# Shaping a nanobody against a Corynebacterium UPF0102 protein

An arginine on a helix stands out at this site on the UPF0102 protein IW254_000849 from Corynebacterium. The site also takes in small nonpolar residues, neighbouring strands and an acidic loop near the end of the chain.

Target sequence: MSTHTADLGVTGERIARQFYEDGGFKLIDANYRSKAGEIDLIVGSDPGSGPANVVFVEVKTRRGRGFGTVESVSHRKMARMRKVAAEWLRGKPLVDVRFDVVEVLIRDHDDHAQLRVFQGVDDGSC

Starting nanobody: QVQLVESGGGLVQAEGSLRLSCLVSGDIEVVFGMGWYRQAPGKQREFVARISGSGTTKYADSVRGRFTISKDNSKKTLYLQMGSLQPEDTAVYYCRLQGVYDYWGQGTQVTVSS

This is the structural model for those sequences.
Amino acid sequence: MSTHTADLGVTGERIARQFYEDGGFKLIDANYRSKAGEIDLIVGSDPGSGPANVVFVEVKTRRGRGFGTVESVSHRKMARMRKVAAEWLRGKPLVDVRFDVVEVLIRDHDDHAQLRVFQGVDDGSC
Amino acid sequence: QVQLVESGGGLVQAEGSLRLSCLVSGDIEVVFGMGWYRQAPGKQREFVARISGSGTTKYADSVRGRFTISKDNSKKTLYLQMGSLQPEDTAVYYCRLQGVYDYWGQGTQVTVSS
């Protein structure tokens, strides 16, 4: 097991990707970057040529014994995700869009992984 | 500049109906969704209804079955049809557009008398 921080993030993103793929989503892109920022995962569920439902995913990976307290998604982070998502969507057909946050906890000493998923963080259904 | 202007609010008796409109003007590059929110005096603003770009709808439990959200893309207008109105529906109703920025209208007052 590498102790490098990039290795932890890569592991967390792989685990998060598998979660969406197990749920019937397909990976569209990973680590998409633009001048406005980056998005860790872009997944979709659509049998056609363009995704009918596209999910933009932020992945937060940590090592420890537990998740700790739930942290809200800041307005600044949401604004960044919207800008990057809008750039990705430019020129594409209209689709349903969702923003998710996935927390991946990799346990100390045994490397088991746990997920905590917050779906639709920008939908305003709170 | 993107602007959202609500209309259709007013005073109505219990069990009455109202139709709210939200006119969208300006250049919008992308729309992630649109919705209605409301705020009664002394309370936090709460979700009422949302419609996605493709037309998928979602409602708060308190209004499901009584309110219907819809849109007319040709008129750039979002609607909220409110039926079976009760005094607890009294609030300022706000239109929201999820775009690159989060856009809000000025609000329209709905007052339901008993």

All structures and binding changes here are computed predictions, not laboratory measurements. Numbering runs sequentially along each chain, with no antibody scheme. Each design is made from, and compared with, the best one so far, called the parent.

## R50->Y

What does tyrosine do in place of this CDR2 arginine? The design is predicted to bind more weakly, and the parent stays. The binder's R50 only grazes target V97 and D123, and the variant has no reliable pose. Losing a positive charge near D123 may matter.

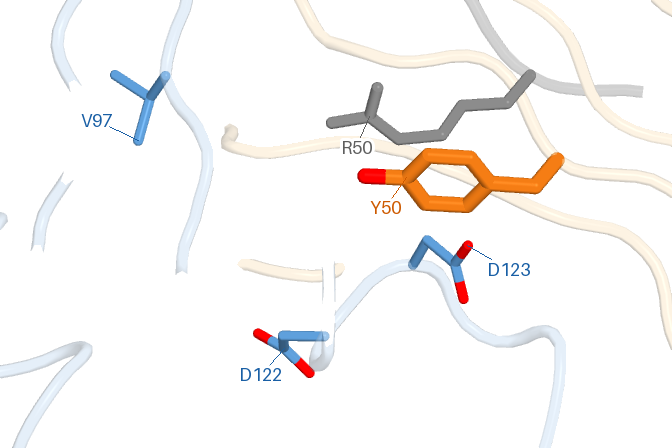
R50->Y near target V97, D122 and D123, with the old side chain gray, the new one orange and target residues blue. Here and below, any dashes link polar atoms that lie close in one sampled model; only those that persist from model to model count as bonds in the text.

## F32->Y/R50->K/G99->A/Y101->L

How do these substitutions across the CDRs fare together? Predicted binding is much weaker. In the parent, F32 lies against target R82, A85, A86, L89, V97 and F99, and Y101 against target K83, while R50 and G99 make only glancing contact. The variant cannot be placed confidently, and no single substitution can be blamed.

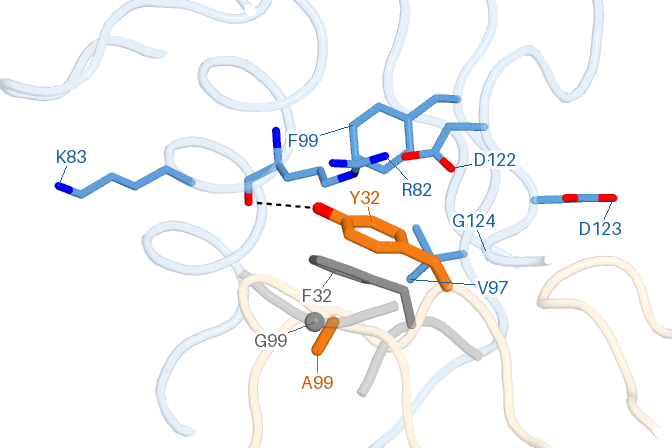
F32->Y and G99->A, with target R82, K83, V97, F99 and D122 to G124.

## F32->L

Can leucine stand in for this CDR1 phenylalanine? The design is expected to bind far more weakly. The binder's F32 spans a largely nonpolar pocket between the target's helix and strand, and with leucine no dependable pose emerges. Being hydrophobic is apparently not enough.

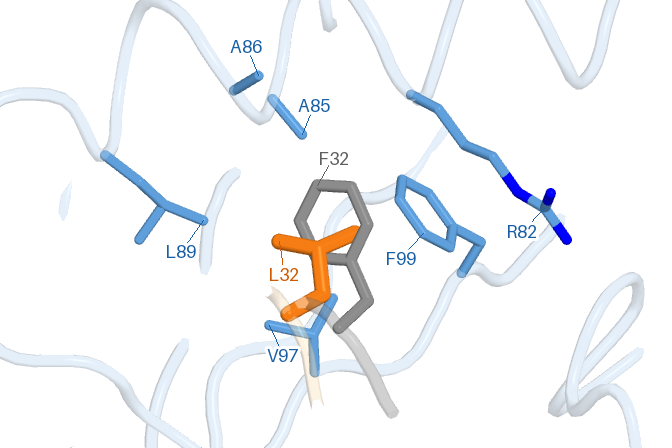
F32->L among target R82, A85, A86, L89, V97 and F99.

## F32->I

What about isoleucine at the same position? Again the prediction is for much weaker binding, with no trustworthy pose. Like leucine, isoleucine is smaller than phenylalanine and lacks its flat face, so it probably cannot fill the space from target A86 across to F99.

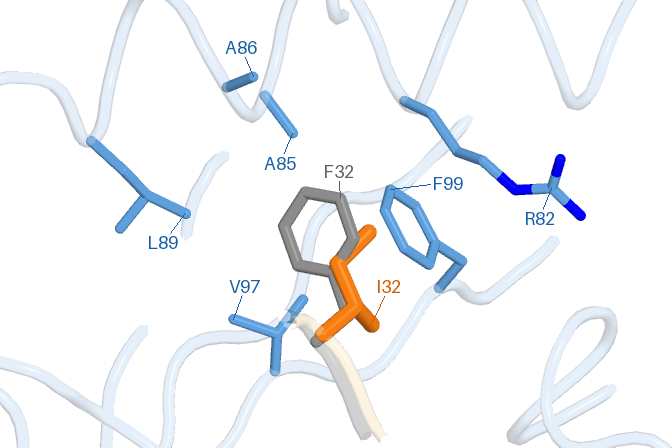
F32->I laid onto the parent's pose, among target R82, A85, A86, L89, V97 and F99.

## V31->S

How does serine fare at the neighbouring CDR1 position? This design is predicted to bind more weakly, and its pose is uncertain. The binder's V31 makes no lasting contact with the target, so the contacts offer no explanation.

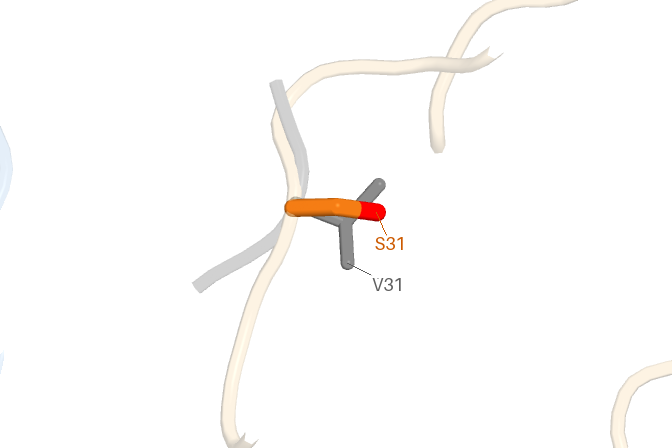
V31->S laid onto the parent's pose, with no target residue close enough to draw.

## V100->F

What happens when this CDR3 valine becomes phenylalanine? Modelled binding becomes far weaker. The binder's V100 rests against target K83, whose long carbon chain offers some nonpolar surface. The variant has no reliable pose, but a rigid ring may be too bulky beside the helix.

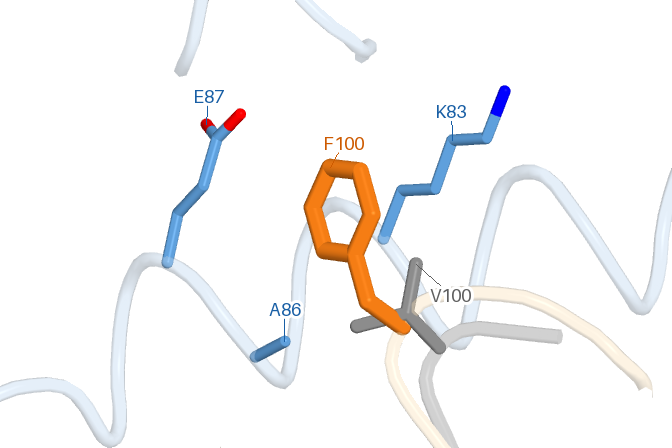
V100->F beside target K83, A86 and E87.

## E29->D/F32->M/S52->H/G53->Y

What comes of changing CDR1 and CDR2 together? The design is predicted to bind much more weakly. In the parent, E29 forms a salt bridge with target R90, F32 fills its pocket, S52 hydrogen-bonds to target D96 and G53 brushes target L94. No convincing pose remains. Replacing F32 is a plausible cause, though it is not isolated here.

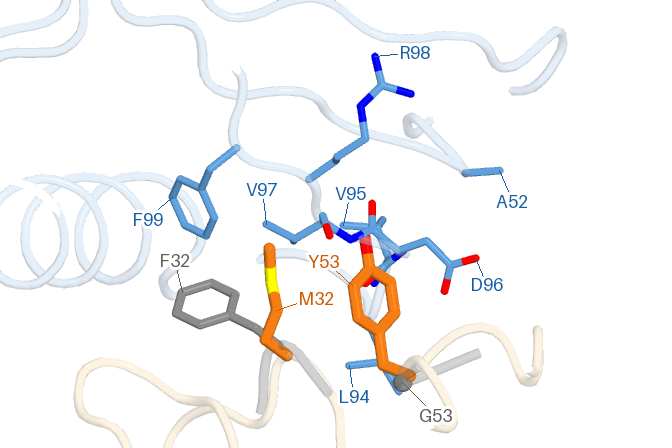
F32->M and G53->Y laid onto the parent's pose, with target A52 and L94 to F99.

## V31->L/R50->Y/T56->Y/Q98->K

How does a set of changes in all three CDRs compare with the parent? Far weaker binding is predicted, and the pose is in doubt. The parent's T56 hydrogen-bonds to target D96, and its Q98 to both the backbone and side chain of target D122. Those bonds may be lost, but the set also includes R50->Y, already unfavorable alone.

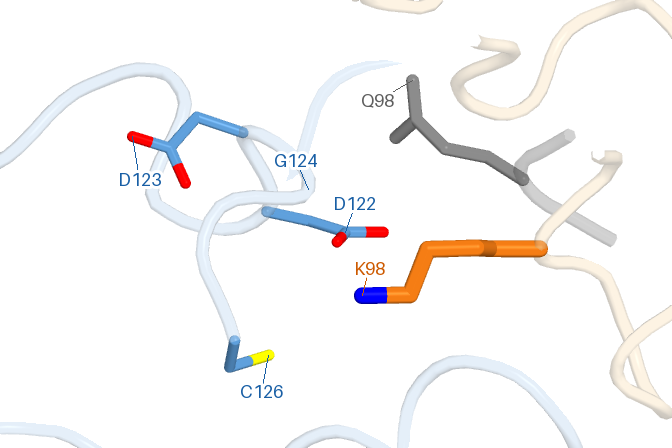
Q98->K near target D122, D123, G124 and C126.

## V31->L

What does this substitution do by itself? It is predicted to weaken binding, again without a dependable pose. Both serine and leucine fare worse than a valine that has no steady target contact. The binder's V31 may help shape the loop that presents F32.

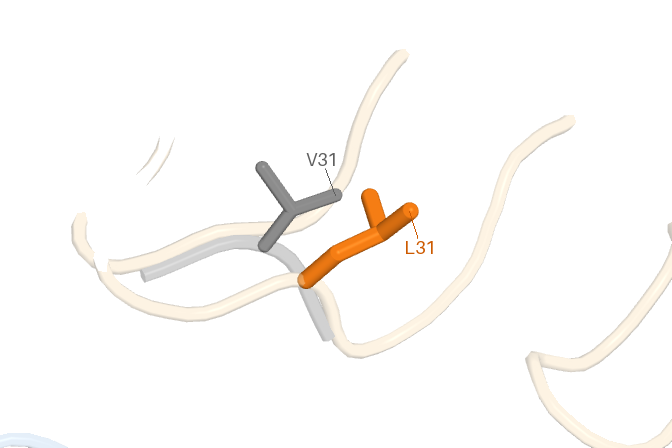
V31->L, with no target residue near enough to be shown.

## R96->W

What follows when tryptophan replaces the arginine at the base of CDR3? The design is predicted to bind more tightly and becomes the parent. The binder's R96 forms a salt bridge with target D122 and hydrogen-bonds to its backbone, but also sits close to the positive target R82.

W96 gives up those bonds and lightly touches target D123 and G124. Meanwhile, the binder's R50 settles against target D123, and its K58 against target S125. Relief of charge repulsion, with a large side chain still filling the space, may outweigh the lost salt bridge.

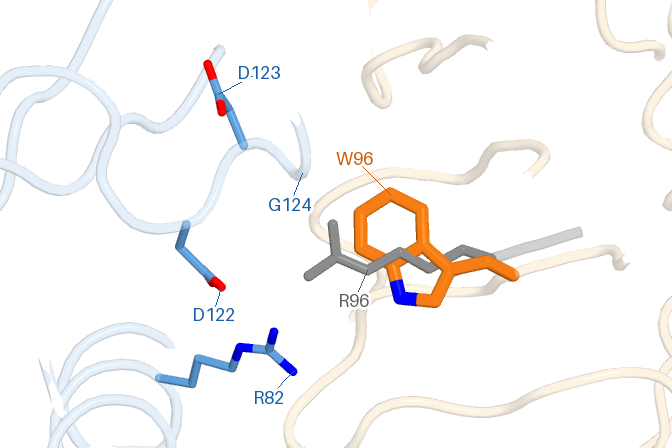
R96->W with target R82, D122, D123 and G124.

## G53->R

What does arginine do in place of this CDR2 glycine? Predicted binding is much tighter, and this design is the new parent. Where glycine only skims target L94, the binder's R53 packs against it and hydrogen-bonds to the backbone of target V95. Its own backbone also bonds to target D96. Arginine probably suits this spot because its long stem covers nonpolar surface while its tip can reach an exposed backbone carbonyl.

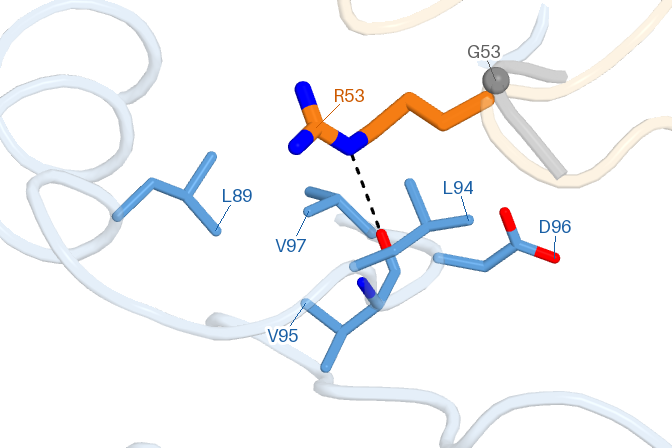
G53->R beside target L89, L94, V95, D96 and V97.

## T56->R

What about another arginine further along CDR2? Predicted binding is essentially unchanged, so the parent stays. The binder's T56 by now has little contact with target D96. R56 forms a salt bridge with it and hydrogen-bonds to target N53 and the backbone of target P51. These bonds may merely repay the cost of ordering a flexible side chain and displacing water.

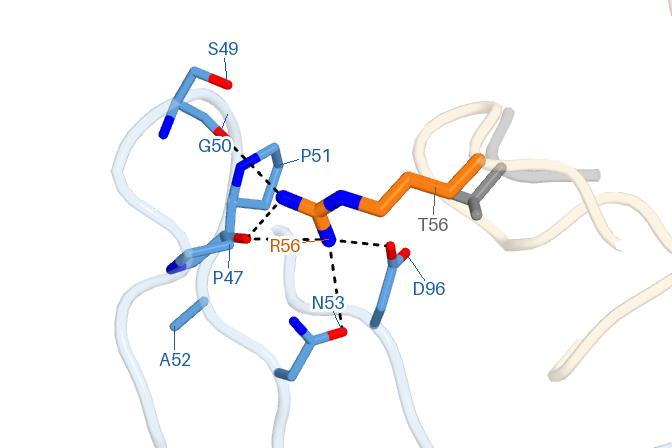
T56->R with target P47, S49 to N53 and D96.

## T56->R/Q98->M/V100->I/D102->N

How does that arginine fare alongside three CDR3 substitutions? This design is expected to bind more tightly, and all four substitutions carry forward. The binder's R56 again pairs with target D96, now packing on target P51 and bonding to the backbones of S49 and P51.

In CDR3, M98 trades glutamine's hydrogen bonds to target D122 for packing against target R82 and F99. I100 keeps valine's contact with target K83 and also reaches R82. N102 exchanges aspartate's salt bridge with target R82 for hydrogen bonds to both R82 and D122. Elsewhere, the binder's R50 takes over from its K58 as the salt-bridge partner of target D123.

Since T56->R alone changes little, the CDR3 substitutions probably contribute, but their shares cannot be separated.

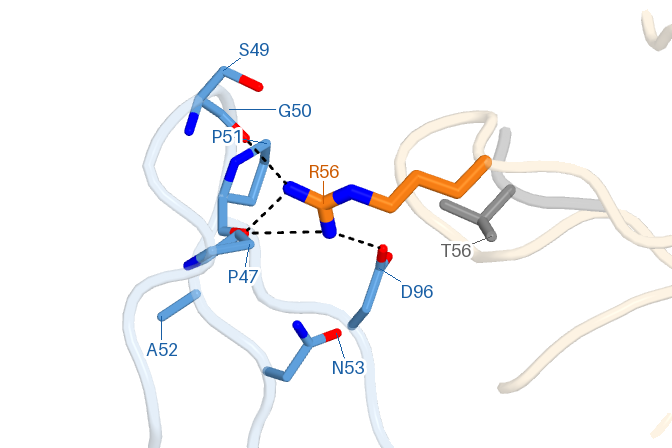
T56->R near target P47, S49 to N53 and D96.

## F32->H

Can a different aromatic ring serve in CDR1? Histidine is predicted to bind far more weakly, and the parent stays. The binder's H32 still packs against target R82, A86, V97 and F99, and adds a hydrogen bond to the R82 backbone. However, it loses target A85 and L89, and the binder's I100 slips off R82. Together with leucine and isoleucine, this suggests the pocket needs a ring that is both large and nonpolar.

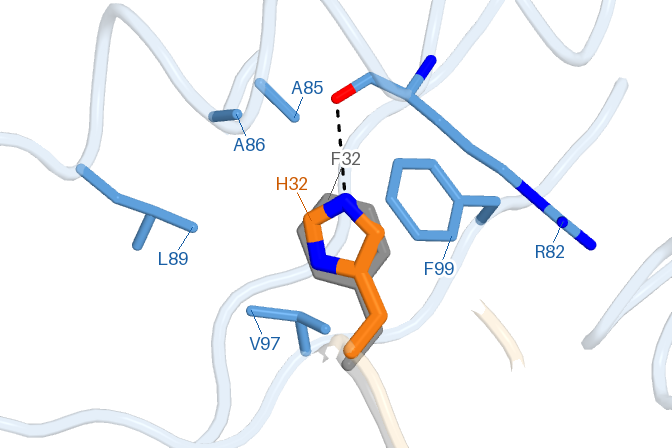
F32->H among target R82, A85, A86, L89, V97 and F99.

## W96->V

How does valine compare with the CDR3 tryptophan? Much weaker binding is predicted. In this parent, W96 packs against target D123 and G124, whereas V96 makes no steady contact. The binder's M98 also loses its hold on target R82 and F99. Lacking a charge is therefore not sufficient, and tryptophan's bulk probably supports the nearby packing.

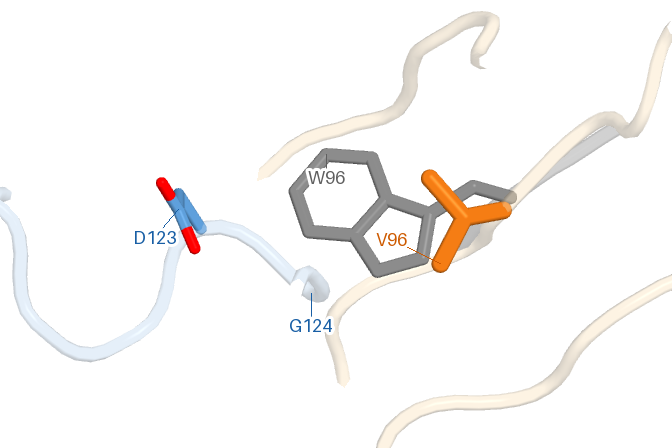
W96->V beside target D123 and G124.

## R53->S/W96->R/G99->A/N102->D

What happens when two starting residues return along with two other changes? The design is predicted to bind far more weakly. The binder's S53 only brushes target L94, V95 and D96, and its R96 again sits near the like charge of target R82. A99 keeps glycine's backbone bond to R82, and D102 regains its salt bridge there, but the binder's Y37 and M98 lose packing contacts. The single substitutions seen earlier make positions 53 and 96 the likely causes.

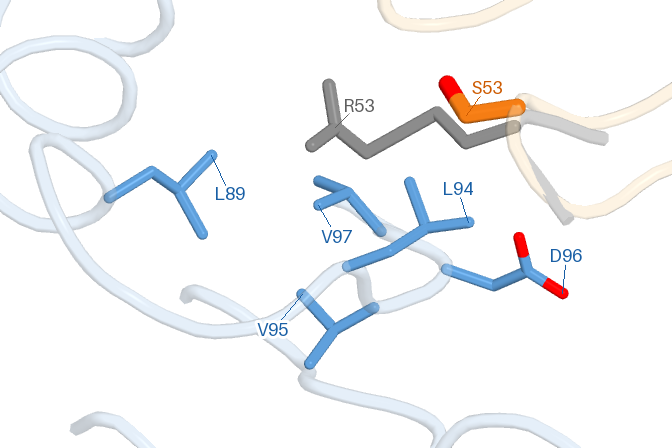
R53->S near target L89, L94, V95, D96 and V97.

## M98->E

What does glutamate do in place of this CDR3 methionine? Binding is predicted to be weaker, so the parent stands. The binder's M98 packs against target R82 and F99, while E98 only grazes them and V121, forming no salt bridge with R82. The binder's W96 gains contact with target V121, but its R50 loses the salt bridge to D123 and its R53 the backbone bond to D96. A negative charge probably sits poorly between target F99 and the acidic D122.

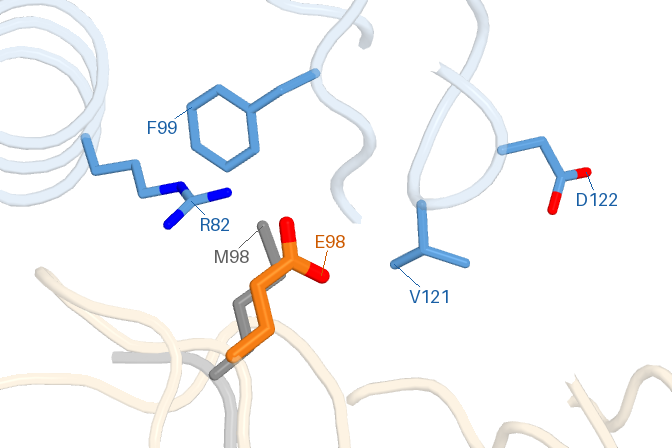
M98->E with target R82, F99, V121 and D122.

## The best design and what the target wants

The best design carries G53->R/T56->R/R96->W/Q98->M/V100->I/D102->N. It is predicted to bind much more tightly than the starting nanobody, with a confidently modelled interface.

Final sequence: QVQLVESGGGLVQAEGSLRLSCLVSGDIEVVFGMGWYRQAPGKQREFVARISRSGRTKYADSVRGRFTISKDNSKKTLYLQMGSLQPEDTAVYYCWLMGIYNYWGQGTQVTVSS

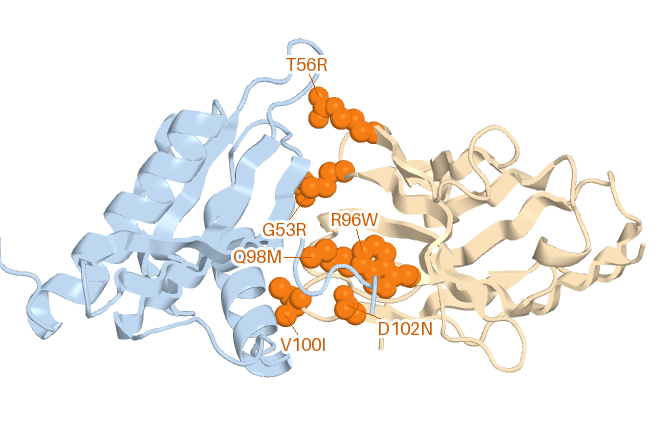
The final complex, with the target pale blue, the binder pale orange and side chains that differ from the start as orange spheres.

The predictions favor phenylalanine at binder position 32, filling the pocket formed by target R82, A85, A86, L89, V97 and F99. In CDR2 they favor arginine at 53, lying along target L94 and bonding to the V95 backbone. The binder's S52, S54 and R56 gather around target D96, although R56 alone brings no clear gain, and its R50 pairs with target D123.

In CDR3, the predictions favor a bulky, uncharged tryptophan at 96 against target D123 and G124, a loop that the framework's Y37 also holds. Around target R82 they favor neutral side chains: methionine at 98 and, with less direct evidence, isoleucine at 100 and asparagine at 102.

They argue against replacing the binder's F32 or V31, and against tyrosine at 50, arginine or valine at 96, glutamate at 98 and phenylalanine at 100. Overall, they favor well-fitted packing and backbone hydrogen bonds over simply adding salt bridges.